User: The target is an aspartate/glutamate/uridylate kinase domain-containing protein from Methyloceanibacter.

Target sequence: MNAPLPTSASRRHASAARPAVVKLGGSVVRAGTLNGWLDVIADAQRPIVLVPGGGALADEVRDCQRQLGFGDVTAHRMALLAMDQLAWAIAGMRPGYEVGTAVEDLCATLQRGLIAVWAPPRWSRTGRISKRRGG

Starting nanobody, numbered sequentially: QVQLQESGGGLVQPGGSLRLSCAASGSLGSSSAMGWYRQAPGKQREQVATITGRGKTSYADSVKGRFTISRDNAKNTVYLQMNSLKPEDTAVYYCNAAWLDRDLQAYESWGQGTQVTVSS

Structure prediction before any mutation:
């Protein structure tokens, strides 16, 4: 978030505030209150990175784990994907919300005055680095 | 920690009006929303209307033009004016409050619900 201000920089000065992280647990989807929360977050009038939980999608991972018997590492990776699915749903519901995976994406979104929705990397950095062919 | 007290439900004839009130036990601030959700027997809870601390409103399509939400921030109270009531508006109406504190931690509270019955 350290890009130099342009020469007519007064418009960009408001985006220099430190972003806050807001985590929404999966219960807001189950309760049907997500739309109200998206209004609250947009009305906060400061840079925000939204971290959605997996909600009902992550609950289904746990049900599948109980029925199919895969281990916790697999369940964790599936739960990360469930969080990504909710992140994309949020961005599809509201034009003021954009998904980002890398810090550069989040920063660019925040500089435009939008809410950045963090979709964590789908692949473990440790597992991807240690197992990555050609990379 | 924030408690919600609903009032104003009851029995009314089709075409009638009711006004629901929901008072919060403390200030929620401008980074907040209060509103009403309803649940009829055998149905999922649905949003009816919400209003933020800055006054942005949102309504379900089924109630637009008939219901009006308003908020008195000084009294920490939200109101739902329900006009032209129909039998399909029969439900338990729940007040909800959602807010961010100074540290941007998210909180939510629900009321106990108030019955609205529209019947001749």
């Amino acid at each position: 978030m350290n890009a130099p201000l342009p020469t007519s920089a007064s418009r960009r000065h408001a985006s220099a505030a430190r972003p806050a992280v807001v985590k929404l647990g999966g219960s807001v989807v189950r309760a049907g209150t997500l739309n109200g929360w998206l209004d609250v977050i947009a009305d906060a009038q400061r840079p925000i990175v939204l971290v959605p939980g997996g909600g009902a999608l992550a609950d289904e991972v746990r049900d599948c784990q109980r029925q199919l018997g895969f281990g916790d590492v697999t369940a964790h990776r599936m739960a990360l994907l469930a969080m990504d699915q909710l992140a994309w749903a949020i961005a599809g519901m509201r034009p003021g919300y954009e998904v980002g995976t890398a810090v550069e994406d989040l920063c660019a979104t925040l500089q435009r005055g939008l809410i950045a929705v963090w979709a964590p990397p789908r692949w473990s950095r440790t597992g991807r680095i240690s197992k990555r062919r050609g990379g | 920690q924030v408690q919600l007290q609903e009032s104003g439900g009851g029995l009314v004839q089709p075409g009638g009006s009711l006004r629901l009130s929901c008072a919060a036990s403390g200030s929620l601030g401008s980074s907040s929303a209060m509103g009403w959700y309803r649940q009829a027997p055998g149905k999922q809870r649905e949003q009816v209307a919400t209003i933020t601390g800055r006054g942005k409103t949102s309504y379900a399509d089924s109630v637009k033009g008939r219901f009006t939400i308003s908020r008195d921030n000084a009294k920490n109270t939200v109101y739902l004016q329900m006009n032209s009531l129909k039998p399909e508006d029969t439900a338990v109406y729940y007040c909800n409050a959602a807010w961010l504190d100074r540290d941007l931690q998210a909180y939510e509270s629900w009321g106990q619900g108030t019955q609205v019955t529209v019947s001749s």

The structures and binding changes here are all predictions, not measurements.

What does p.Leu100Phe in the binder do to binding?

Model: Predicted binding becomes much weaker. Leu100, in CDR3, packs against target Val22, Trp37 and Val40. The mutant has no reliable pose, but a rigid aromatic ring may fit this hydrophobic patch poorly. The starting design remains the baseline.

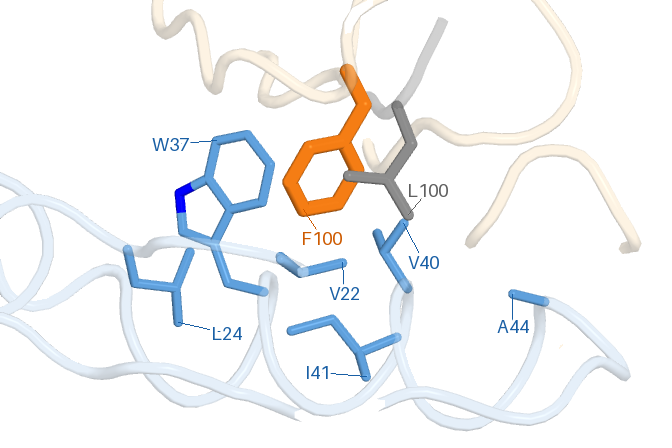
The p.Leu100Phe edit near target Val22, Trp37 and Val40, with the old side chain gray, the new one orange and target residues blue. Dashes in these pictures mark polar contacts in a single prediction; some don't hold up in repeat predictions, and the text doesn't count them.

User: Where does p.Glu108Leu land relative to the baseline?

Model: Far below it in the predictions. Glu108, in CDR3, hydrogen-bonds to target Thr33 and Trp37. Leucine cannot make those bonds, though without a dependable pose it is unclear whether their loss or its own greasy bulk matters.

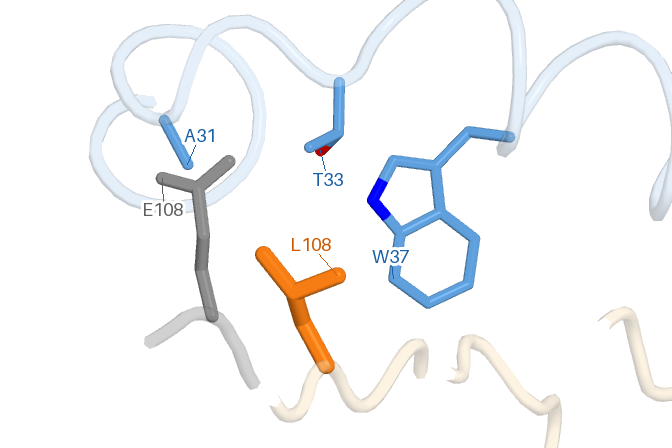
The p.Glu108Leu edit near target Thr33 and Trp37.

User: Should I worry about p.Ala106Ile with p.Tyr107Val?

Model: Yes, binding is predicted to worsen sharply. In CDR3, Ala106 rests against target Trp37, which Tyr107 only grazes. Isoleucine may crowd that ring, but the pose is uncertain and neither edit can be singled out.

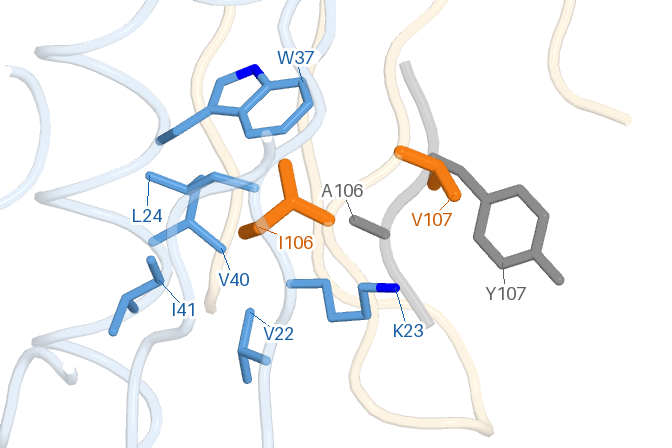
The p.Ala106Ile and p.Tyr107Val edits near target Val22, Leu24 and Trp37.

User: Would p.Thr50Ser with p.Ala106Ser be a step backward?

Model: Yes, modelled binding worsens, and no clear pose emerges. Thr50, in CDR2, only brushes target Asp39. A hydroxyl at binder position 106 may suit the contact with target Trp37 poorly, though either edit could be responsible.

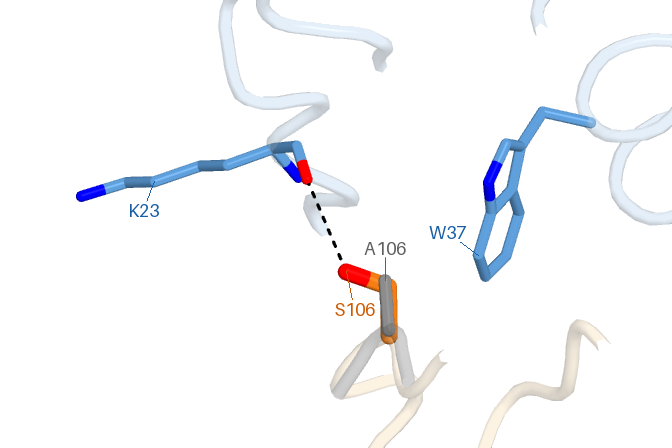
The p.Ala106Ser edit near target Lys23 and Trp37.

User: How does p.Ala98Val affect binding?

Model: It is expected to weaken it. Ala98, in CDR3, also lies against target Trp37. Valine branches right beside the backbone, which may be awkward here, although there is no trustworthy pose to check.

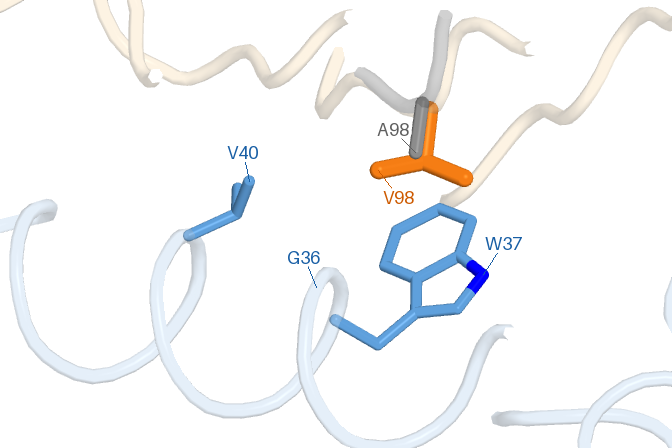
The p.Ala98Val edit near target Gly36, Trp37 and Val40.

User: Where does the mutant with p.Ser32Thr and p.Ala98Trp fall?

Model: Far below the baseline, as computed. Ser32, in CDR1, scarcely reaches target Val40. Tryptophan at binder position 98 may be too large beside target Trp37, but the unresolved pose and the paired edit leave that a guess.

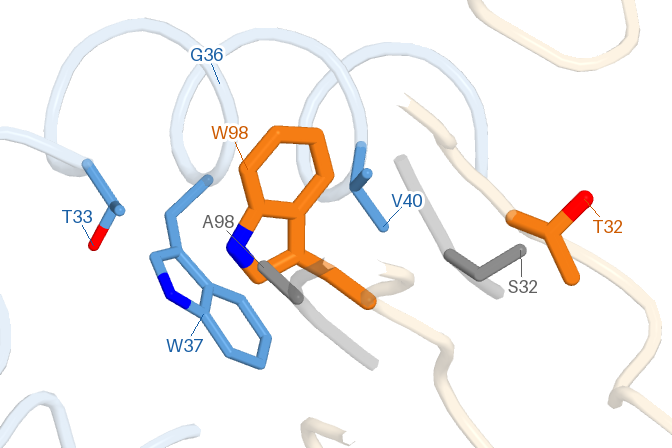
The p.Ala98Trp and p.Ser32Thr edits near target Thr33, Trp37 and Val40.

User: Could p.Gln105Asn with p.Glu108Asp damage binding?

Model: Yes, it is predicted to worsen. Both edits shorten CDR3 side chains. Gln105 has no lasting target contact, while Asp108 keeps the charge but may sit differently against target Thr33 and Trp37. The pose is too uncertain to tell.

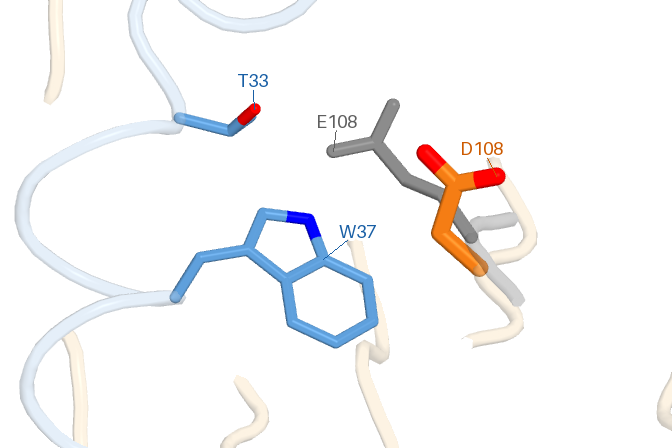
The p.Glu108Asp edit near target Thr33 and Trp37.

User: Is p.Ser32Pro a step backward?

Model: Yes, a large one in the predictions, with no reliable pose. The faint contact between binder Ser32 and target Val40 hardly explains it. Proline restricts the backbone and may distort CDR1.

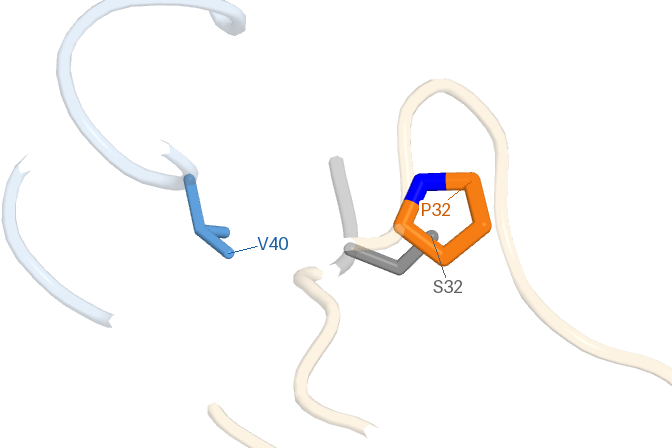
The p.Ser32Pro edit near target Val40.

User: What follows from p.Lys56Arg with p.Tyr107His?

Model: Predicted binding strengthens, and this mutant becomes the baseline. Lys56, in CDR2, forms a salt bridge with target Asp39 but sits near the like charge of target Arg94. Arg56 packs on target Asp39 and Asp43, bridges to Asp43 and no longer shows that unfavorable pairing. Binder Ser58 gains a hydrogen bond to target Asp39, while His107 grazes target Trp37 as tyrosine does. The contacts point toward the arginine, but its effect is not isolated.

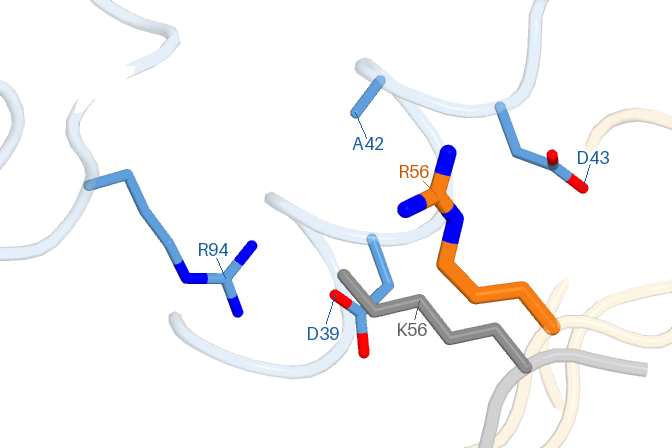
The p.Lys56Arg edit near target Asp39, Asp43 and Arg94.

User: Where does p.Leu104Ala land against that baseline?

Model: Above it in the predictions, so the edit is carried forward. Leu104, in CDR3, packs on target Ala20, whereas alanine only skims the target strand at Ala20, Val21 and Val22. Less contact does not explain the gain; perhaps the loop settles more easily without the bulk.

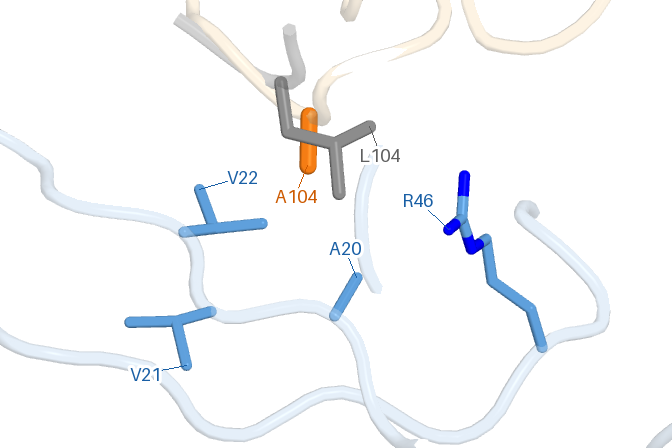
The p.Leu104Ala edit near target Ala20, Val21 and Val22.

User: I'm worried about p.Arg54Ser with p.Glu108Tyr. Should I be?

Model: Yes, expected binding falls steeply. Arg54, in CDR2, packs on target Asp43 and Gln45 and hydrogen-bonds to Gln45; serine offers only a hydrogen bond to Asp43. Tyr108 loses the contacts with target Thr33 and Trp37. Binder Ser31 gains packing on target Ala44, and binder Arg102 a backbone hydrogen bond with target Arg46, but these apparently cannot offset the combined losses.

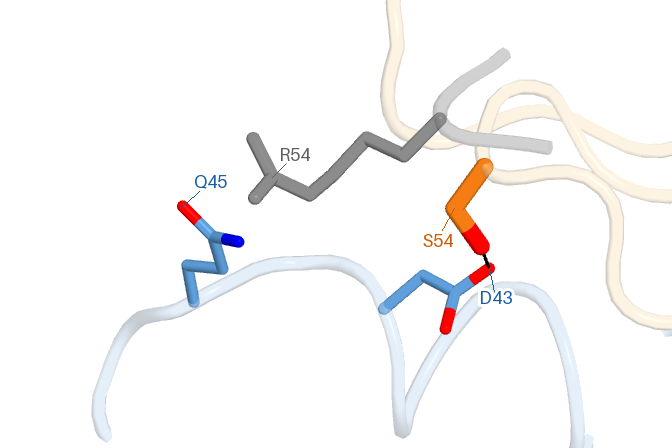
The p.Arg54Ser edit near target Asp43 and Gln45.

User: Would p.Ala106Pro set the binder back?

Model: No, the prediction is more like standing still, and the baseline stays. Proline keeps the contact with target Trp37 and adds target Leu24. Binder Ser31 gains packing on target Ala44, while binder Glu108 loses its packing on target Thr33. A compact nonpolar residue seems acceptable here.

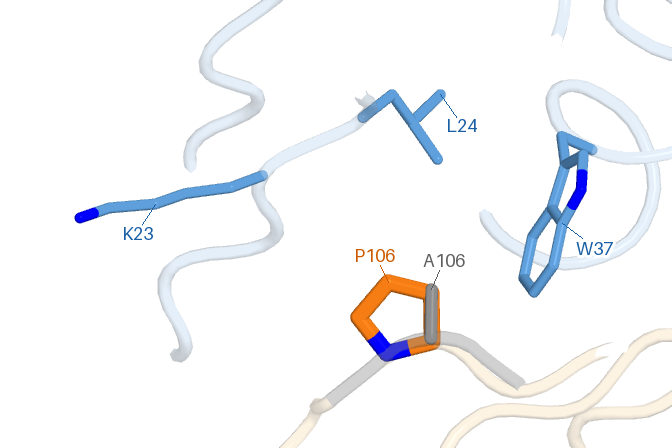
The p.Ala106Pro edit near target Leu24 and Trp37.

User: What do p.Ser32Gln and p.Arg54Leu do together?

Model: They leave computed binding about unchanged, so neither is kept. Gln32 still just brushes target Val40. Leu54 loses the hydrogen bond to target Gln45 but keeps packing on Asp43 and Gln45, suggesting that covering them matters more than charge. Again, binder Ser31 gains packing on target Ala44 and Glu108 loses it on target Thr33.

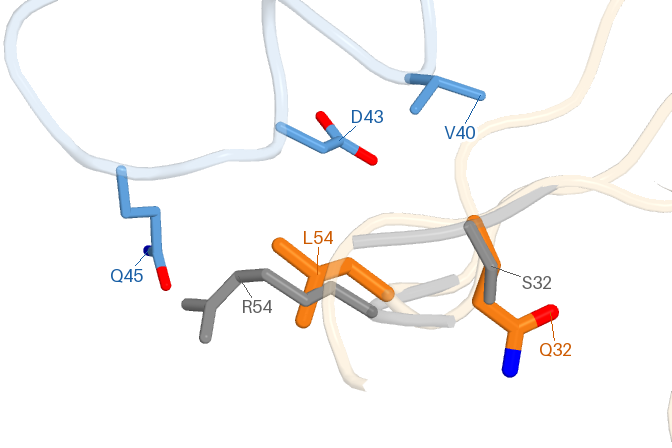
The p.Arg54Leu and p.Ser32Gln edits near target Val40, Asp43 and Gln45.

User: How does p.Ser58Asn with p.Ala106Pro compare with the baseline?

Model: On par in the predictions, and neither is adopted. In CDR2, Ser58 touches target Asp39 only lightly in this comparison, and asparagine adds just glancing contacts with target Asn35 and Arg94. Pro106 again meets target Leu24 and Trp37, while binder Glu108 stops packing on target Thr33.

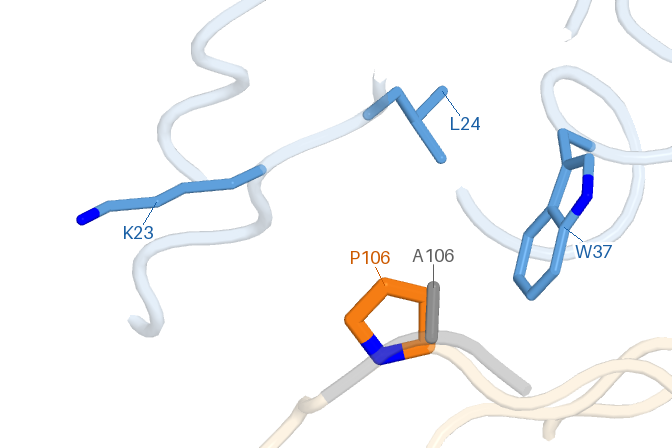
The p.Ala106Pro edit near target Leu24 and Trp37.

User: Might p.Ala98Leu with p.Glu108Ser wreck binding?

Model: No, they are predicted to enhance it, and this becomes the baseline. Where Ala98 meets only target Trp37, leucine packs along the target helix at Thr33, Gly36 and Trp37. It branches farther out than valine and is slimmer than tryptophan, which may explain its fit. Ser108 has no stable target contact, so the glutamate's hydrogen bonds are dispensable in this combination. Neither edit can take the credit alone.

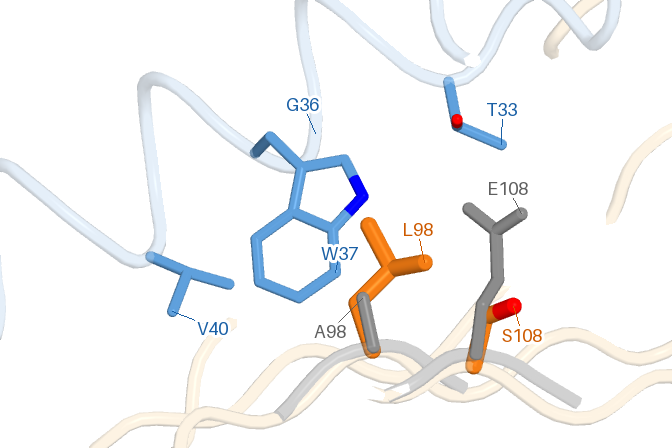
The p.Ala98Leu and p.Glu108Ser edits near target Thr33, Gly36 and Trp37.

User: Would p.Ser31Asp with p.Arg102Ser be a step backward?

Model: No, modelled binding holds about level, and the baseline stays. In CDR1, Ser31 grazes target Val40 and Ala44, while aspartate packs on Ala44. In CDR3, serine drops Arg102's faint contact with target Arg46. Both positions appear peripheral.

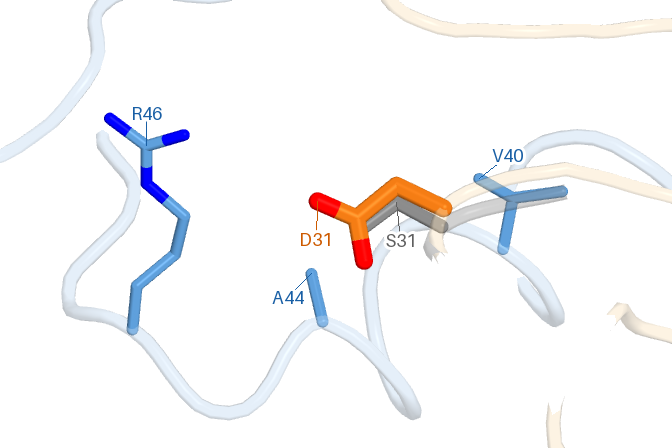
The p.Ser31Asp edit near target Val40, Ala44 and Arg46.

User: Which design is best overall?

Model: The one carrying p.Lys56Arg, p.Ala98Leu, p.Leu104Ala, p.Tyr107His and p.Glu108Ser. It is predicted to bind far better than the start, with a confidently modelled interface.

Final sequence: QVQLQESGGGLVQPGGSLRLSCAASGSLGSSSAMGWYRQAPGKQREQVATITGRGRTSYADSVKGRFTISRDNAKNTVYLQMNSLKPEDTAVYYCNALWLDRDAQAHSSWGQGTQVTVSS

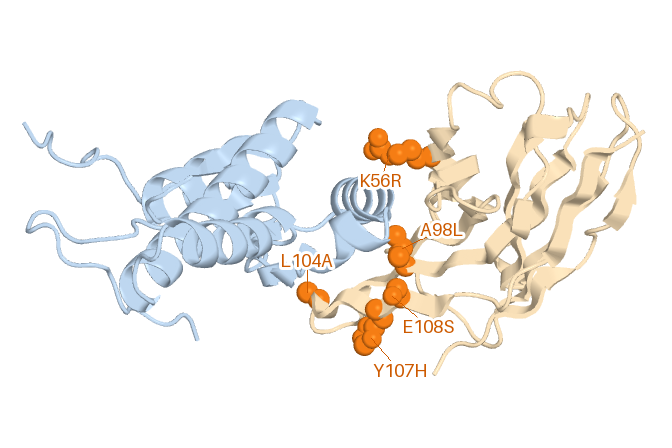
The whole final complex, with the target pale blue, the binder pale orange and side chains that differ from the start as orange spheres.

User: What does this target want from a binder?

Model: The predictions favor well-fitted nonpolar side chains around target Trp37: leucine at binder positions 98 and 100, and alanine or proline at 106. Binder framework residues Tyr37 and Trp110 complete that face by packing on target Thr33.

At the target's acidic Asp39 and Asp43, they favor polar CDR2 partners: Arg56 for a salt bridge, and Thr52 and Ser58 for hydrogen bonds. Binder position 54 seems to need enough side chain to cover target Asp43 and Gln45. Alanine suits binder position 104, and serine works at 108 alongside Leu98.

In the binder, the predictions argue against Phe100, Val98, Pro32 and Leu108, each unfavorable alone. Trp98, Ile106, Ser106, Ser54, Asp108 and Tyr108 are also suspect, but appear only in paired edits.